The target was the molybdopterin synthase sulfur carrier subunit from Planctomycetia: MATIFIPAQLRTLTAGIEQLEMDVHNVREVIDQLEQRFPGIRDRLCQQDQISPSLQISIDSVITSRGMIAKIQPNSEVHFIPAIAGG

The starting binder was a nanobody: QVQLQESGGGLVQAGDSLRLSCTTSGSIFSYDVIGWFRQAPGEEREFGASIRKDGSVYYADSVKGRFTISRDNAKNTVYLQMNSLKAEDTAVYYCAAFSLKPRPGDPADNYWGQGTQVTVSS

The two are predicted to dock like this:
Amino acid sequence: MATIFIPAQLRTLTAGIEQLEMDVHNVREVIDQLEQRFPGIRDRLCQQDQISPSLQISIDSVITSRGMIAKIQPNSEVHFIPAIAGG
Amino acid sequence: QVQLQESGGGLVQAGDSLRLSCTTSGSIFSYDVIGWFRQAPGEEREFGASIRKDGSVYYADSVKGRFTISRDNAKNTVYLQMNSLKAEDTAVYYCAAFSLKPRPGDPADNYWGQGTQVTVSS
Repeated sequence: MATIFIPAQLRTLTAGIEQLEMDVHNVREVIDQLEQRFPGIRDRLCQQDQISPSLQISIDSVITSRGMIAKIQPNSEVHFIPAIAGG
Repeated sequence: QVQLQESGGGLVQAGDSLRLSCTTSGSIFSYDVIGWFRQAPGEEREFGASIRKDGSVYYADSVKGRFTISRDNAKNTVYLQMNSLKAEDTAVYYCAAFSLKPRPGDPADNYWGQGTQVTVSS
């Protein structure tokens, strides 16, 4: 199970949930499962079926530029991070 | 067939209080997070408040200080106490339960109620 961390600015969409576990293999699956649980969150995570330019994705503490196809391993930690903090 | 049932909605005046109840099955009540969302006509659904099994609470800024969420484990019920109600609080209020991880034997990661109408007149 991968652990998905929700950034503070999106937690009003996830009922205050800071992290949850998912059985996922790539970032697209993370976003699809988040949308199933929290309708409307895809519009905040994506633009035109790509990761929102306001966000970065970290997988196991490594920022990825691979977007939706970025692979996720079992027990990975996935963070959605503001791309320009303090901004 | 209904896994969560909201009750307690109605018509009240601005400044009044109202308490909503969300009664769940025992299996749904064991979910990690139970919360309240609301949807006004023509608007997107908006988060209001949530409570965890350990009693930790989280509030949207629009209701913080006026709404209080609580749980009664003996009755499998979550309450939303709404004080100092405003016309802007008029909406259908939905209760929902969320799992933080997949649950063996449960077919869904979340459940939603059918909603209860709250109308606040000035």

The site included a target loop at A15 to I17, the strand from Q19 to M22, helical residues such as T12 and R37, and nearby M1 and F38. Binder F37, F47, S50 and Y58 met the target around T12, A15 and G16, while V33 touched target I17. The binder's CDR3 loop covered the rest, with F98 against target A15, I17 and F38, L100 along the strand, and D109 in a salt bridge with target R37. Numbering runs sequentially along each chain and follows no antibody scheme.

All structures and binding effects here were computed, and none was tested in a laboratory. At each step, a script made replacements in the parent, the best design up to that point.

In step 1, adding Y58H and P102G to the binder was predicted to make binding weaker. In the parent, Y58 in CDR2 rested on target G16, and P102 in CDR3 on target M1. The variant could not be placed reliably on the target. A smaller ring or a more flexible CDR3 could have been responsible.

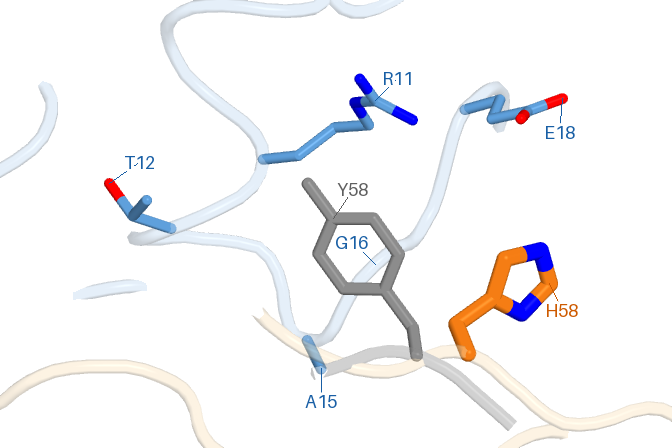
Y58H near target R11, T12, A15 and G16, with the old side chain gray, the new one orange and target residues blue. The close-ups each come from a single predicted structure, whose polar contacts are dashed; the text counts only contacts that most of the models share.

Step 2, P102N with D109W, was likely detrimental to binding relative to the parent. No dependable pose emerged. The proline had touched target M1, and tryptophan could not reproduce the salt bridge from D109 to target R37, so either change might have mattered.

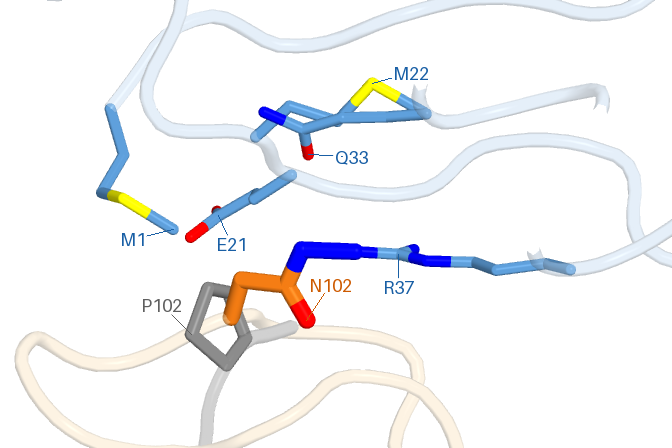
P102N near target M1, E21, M22 and R37.

For step 3, the model suggested that F98Q and L100I greatly hindered recognition of the target. The complex was too uncertain for new contacts to be read. Polar glutamine probably suited the greasy patch of target A15, I17 and F38 poorly, although isoleucine might also have disturbed the packing of L100 against target I17 and L20.

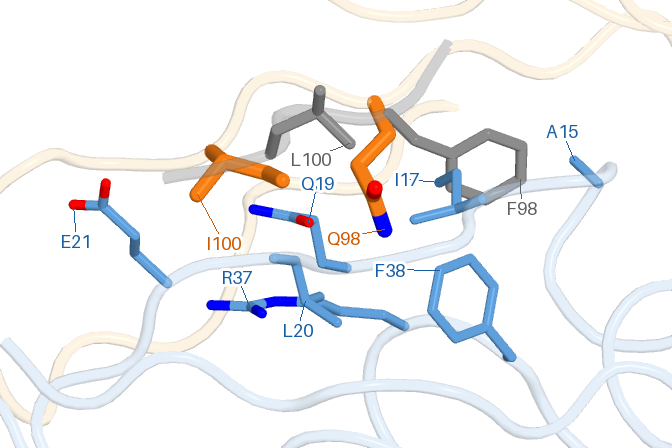
F98Q and L100I laid onto the parent's pose, near target A15, I17, L20 and F38.

With R52T and F98E in step 4, the parent was expected to remain by far the better binder. R52 in CDR2 had only grazed target G16 to E18, whereas F98 had sat on nonpolar side chains. The variant's position was unresolved, but burying a charged glutamate there would plausibly have been costly.

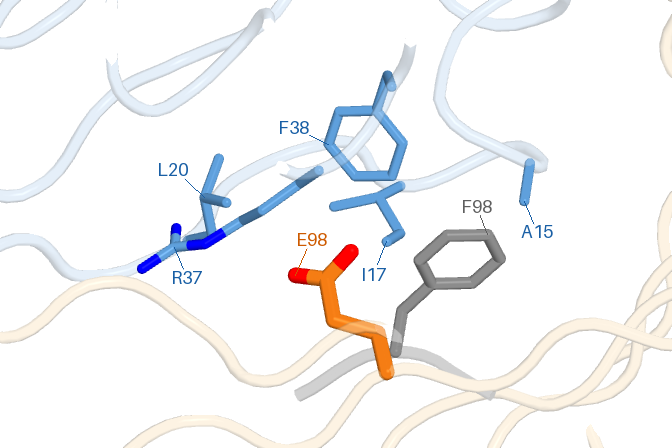
F98E laid onto the parent's pose, near target A15, I17 and F38.

In step 5, S50E and R52L likely disfavored complex formation strongly. The small S50 side chain had lain against target A15 and hydrogen-bonded to its backbone. Glutamate may have been too long for that space, though without a trustworthy pose its effect could not be separated from the loss of R52.

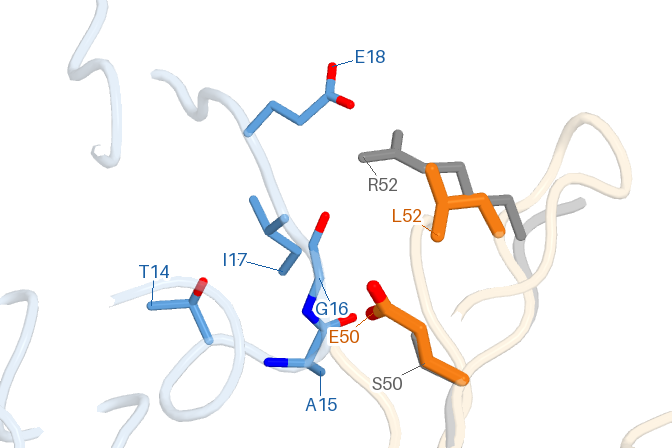
S50E and R52L laid onto the parent's pose, near target A15 to E18.

Adding V33F, R52H, F98S and L100M in step 6 was predicted to make binding much weaker. V33, F98 and L100 had all touched target I17, so much of its surroundings changed at once. No convincing complex formed in the model, and no single replacement could be blamed.

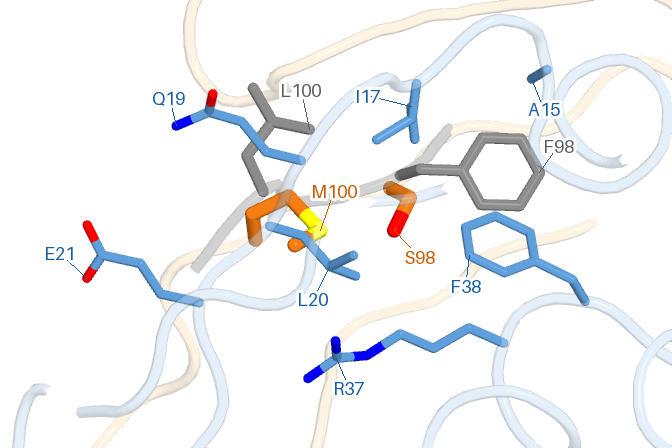
L100M and F98S laid onto the parent's pose, near target I17, L20 and F38.

Step 7, combining Y58F, L100T, K101I and P102V, was likely beneficial for binding, and the variant became the parent. F58 kept the contact with target G16 and also reached R11 and T12. T100 no longer packed against target L20 but retained I17 and the backbone hydrogen bond with E21. I101 lay on target M1, where the lysine had lain on E21.

V102 left target M1 for M22, Q33 and R37, and made its own backbone hydrogen bond with E21. Valine has the backbone NH that proline lacks and favors extended conformations, which may have helped CDR3 pair with the target strand. Elsewhere, binder R52 gained a hydrogen bond to the backbone of target G16, while D109 stopped packing against target R37. The credit belonged to the replacements as a group.

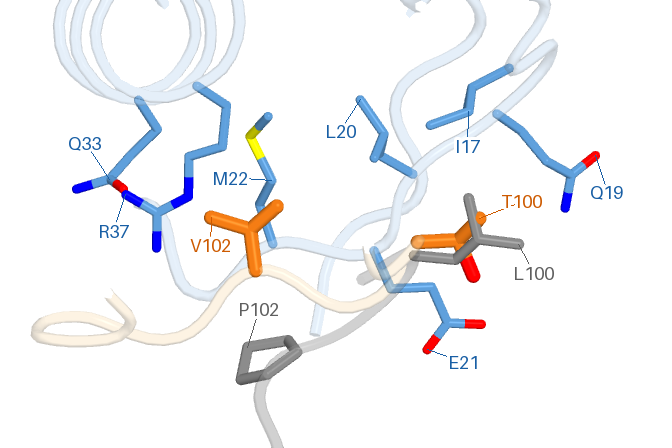
P102V and L100T near target I17, L20, E21, M22 and R37.

For step 8, the model suggested that F98H and D106Y hindered recognition. H98 held on to target F38 but lost A15, perhaps because the smaller, more polar ring covered the patch less well. In CDR3, D106 had brushed target R37, and the tyrosine found no lasting partner.

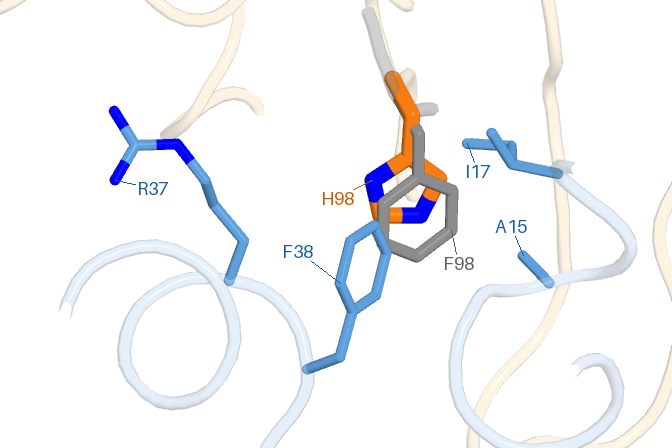
F98H near target A15, I17 and F38.

With F58D and V102I in step 9, the parent was expected to stay the better binder. D58 touched target G16 but no longer R11 or T12, and I102 kept its backbone bond with target E21 but lost Q33. New contacts from binder T100 to target L20 and binder P104 to target D23 apparently did not compensate.

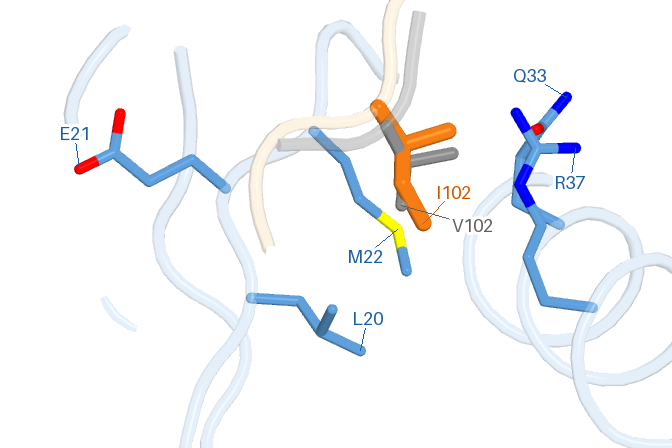
V102I near target E21, M22, Q33 and R37.

In step 10, T100R and V102D likely disfavored complex formation. Both backbone bonds with target E21 survived, and R100 still touched target I17. However, D102 kept only M22 of valine's packing partners, and binder I101 slipped off target M1. Backbone pairing alone seemed insufficient without suitable side chains.

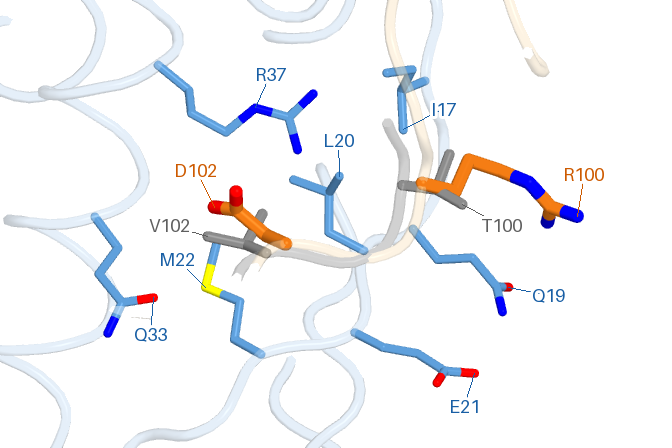
V102D and T100R near target I17, E21, M22 and R37.

Adding S50R, R52L, I101Y and D106G in step 11 was predicted to make binding much weaker. The variant had no reliable placement. It removed the S50 and R52 side chains that had bonded to the backbone of target A15 and G16, a plausible cause, but it also altered the packing on target M1 and introduced a flexible glycine.

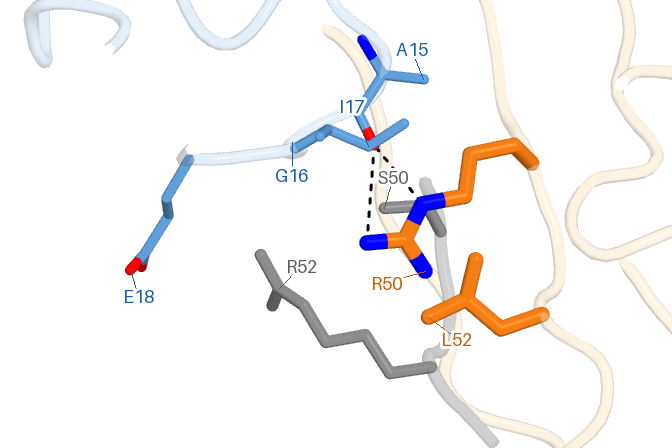
S50R and R52L near target A15 to E18.

Step 12, F58I with D106Y, was likely very detrimental to binding. I58 reached target G16 but lost R11 and T12, while Y106 skimmed target R37 much as the aspartate had. This suggested that position 58 needed the breadth of a ring as well as nonpolar character.

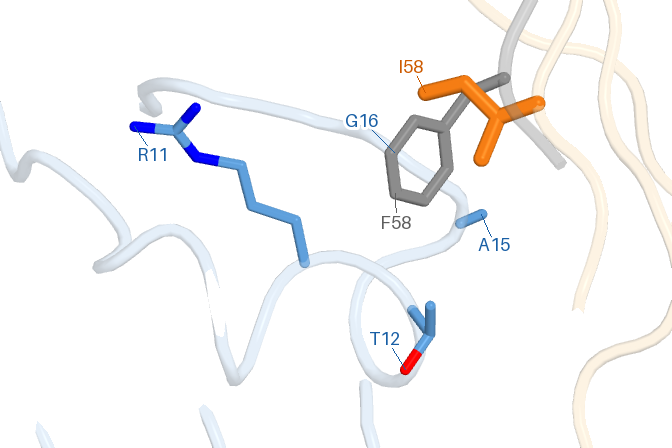
F58I near target R11, T12 and G16.

For step 13, the model suggested that P104R and N110Q enhanced recognition, and both were carried forward. P104 had hardly met target D23, but R104 hydrogen-bonded to its backbone and formed a salt bridge with target E29. N110 had lacked a steady partner, whereas the longer Q110 bonded to the backbone of target R37. Extra reach probably helped at both CDR3 positions, though neither was tested alone. Binder F98 and D109 regained packing on target I17 and R37, respectively, while S50 and V102 lost theirs on A15 and Q33.

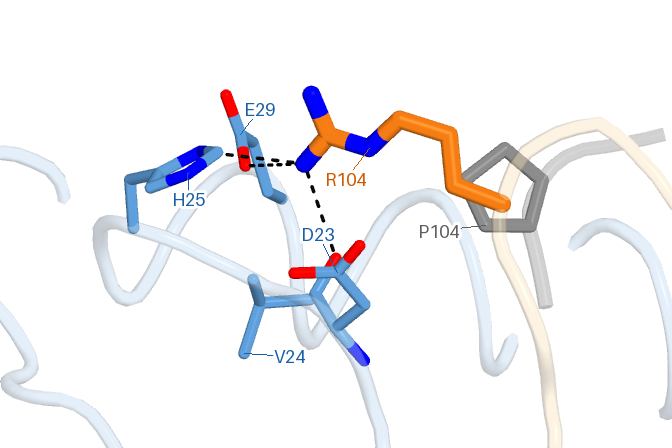
P104R near target D23, H25 and E29.

With F58D and Q110H in step 14, the parent was expected to remain the better binder. D58 lost target R11 and T12 and only grazed G16. H110 rested on target R37 without glutamine's hydrogen bond. These losses seemed to outweigh what binder V102 gained, a backbone bond with target D23 and packing on Q33.

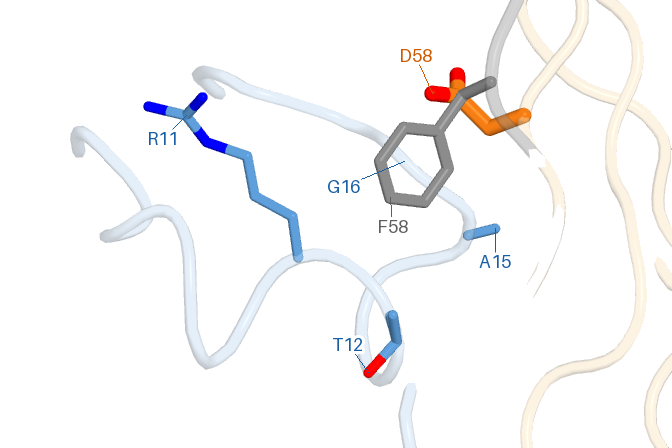
F58D near target R11, T12 and G16.

In step 15, S56G and A108S likely favored complex formation, and the variant became the parent. Neither position 56 in CDR2 nor 108 in CDR3 touched the target steadily, before or after, and binder T100 lost its packing on target I17. The contacts did not explain this result.

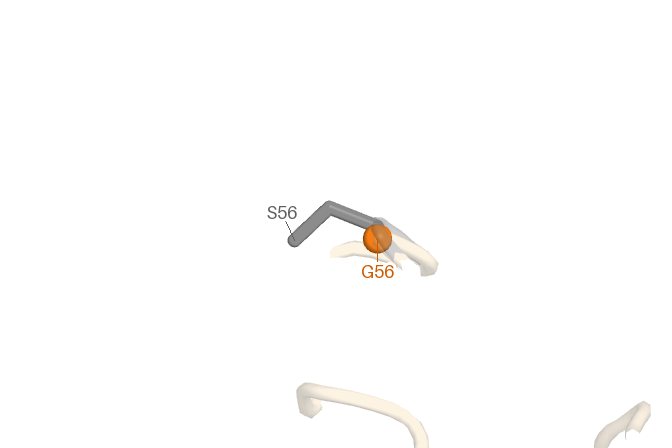
S56G, with no target residue close enough to be drawn.

Adding S50R, F58S, F98H and P107D in step 16 was predicted to make binding much weaker. P107 had been marginal, just brushing target R37, but the other positions had gripped the target from R11 to I17. The pose became uncertain, consistent with losing that grip.

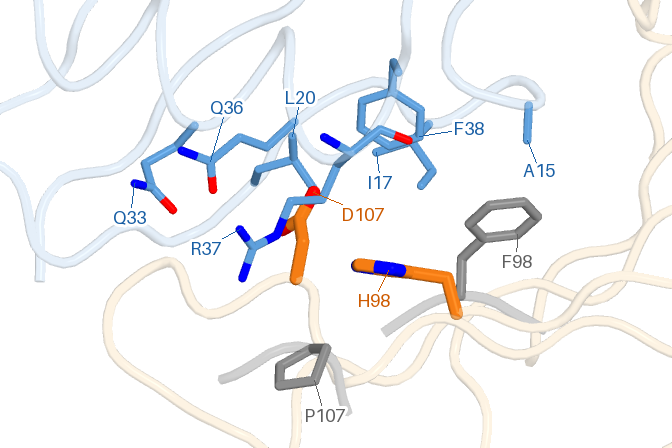
F98H and P107D laid onto the parent's pose, near target A15, I17, R37 and F38.

Step 17, F98W with R103D, was likely very detrimental to binding. W98 kept the contacts with target A15, I17 and F38. In CDR3, R103 had packed on target M1 and made a backbone hydrogen bond to R37, whereas D103 scarcely reached R37. Binder Q110 also lost its bond to that residue. Either the charge reversal or the bulkier ring could have shifted the loop.

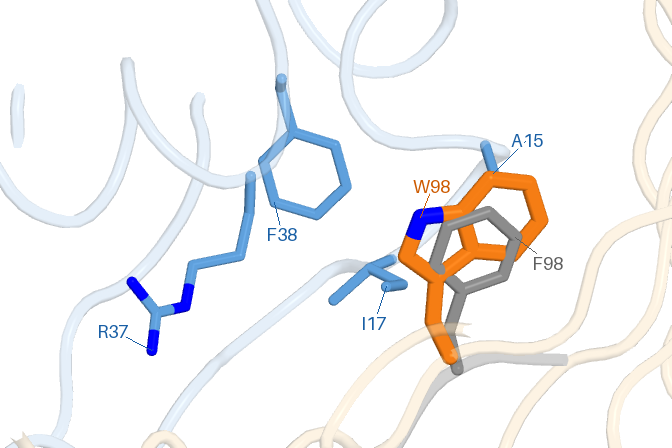
F98W near target A15, I17, R37 and F38.

For step 18, the model suggested that F58N and D106E greatly hindered recognition. N58 touched target G16 and bonded to its backbone but gave up R11 and T12, while E106 lost the backbone hydrogen bond that D106 had made to target R37. A new salt bridge from binder R52 to target E18, and renewed packing of T100 on target I17, apparently fell short of offsetting this.

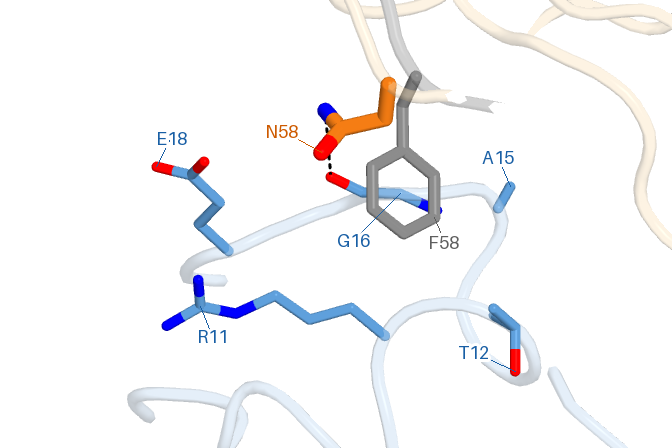
F58N near target R11, T12 and G16.

With F98I and T100R in step 19, the parent was expected to stay the better binder. R100 kept the packing on target L20 and the backbone bond with E21, and added a salt bridge to E21. I98 touched target I17 and F38 but missed A15. An exposed salt bridge often contributes little, and it may not have repaid the loss of the ring.

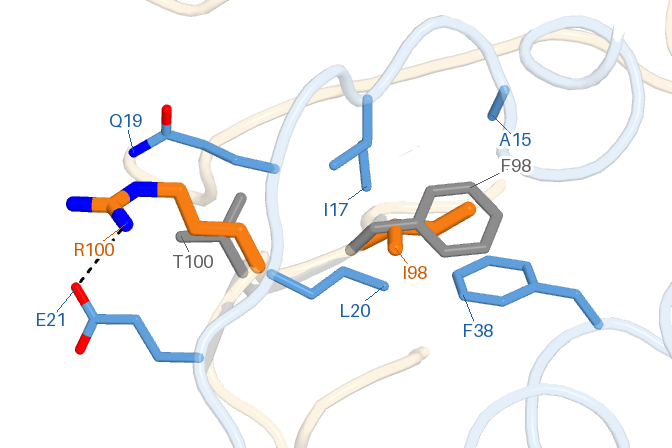
T100R and F98I near target A15, I17, E21 and F38.

The best design overall came from step 15 and carried S56G, Y58F, L100T, K101I, P102V, P104R, A108S and N110Q. It had a confidently modelled interface and was predicted to bind far better than the start.

Its sequence was: QVQLQESGGGLVQAGDSLRLSCTTSGSIFSYDVIGWFRQAPGEEREFGASIRKDGGVFYADSVKGRFTISRDNAKNTVYLQMNSLKAEDTAVYYCAAFSTIVRRGDPSDQYWGQGTQVTVSS

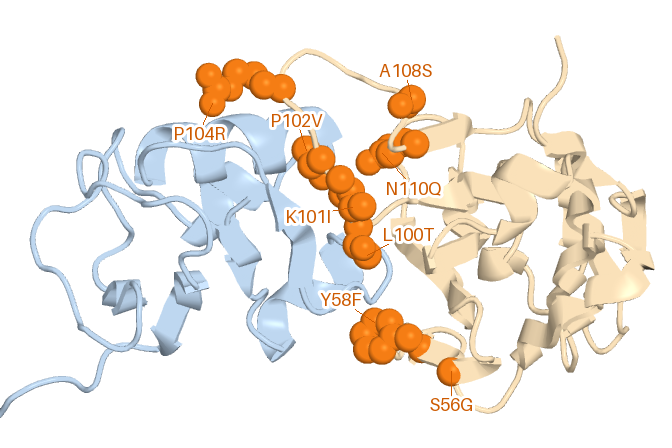
The final complex, with the target pale blue, the binder pale orange and side chains that differ from the start as orange spheres.

The predictions favored a binder that held the target's A15 loop with phenylalanines: F98 against target A15, I17 and F38, and F58 across R11, T12 and G16, supported by framework F37 and F47. They also favored a small S50, bonded to the backbone of target A15. Along the target strand, the preferred arrangement was the beta-branched run of T100, I101 and V102, with backbone bonds to target E21 and packing on M1, L20 and M22. Beyond it, they favored long polar side chains, with R104 reaching target D23, H25 and E29, and Q110 joining R103, D106 and D109 around target R37.

The predictions argued against giving up phenylalanine at binder position 58 or 98, even for another nonpolar residue. They also disfavored variants with a long charged side chain at 50, arginine at 100, aspartate at 102 or 103, or a replacement for D106 or D109. Because replacements always came in groups, these preferences remained inferences, best supported at 58 and 98, where many different side chains were tried.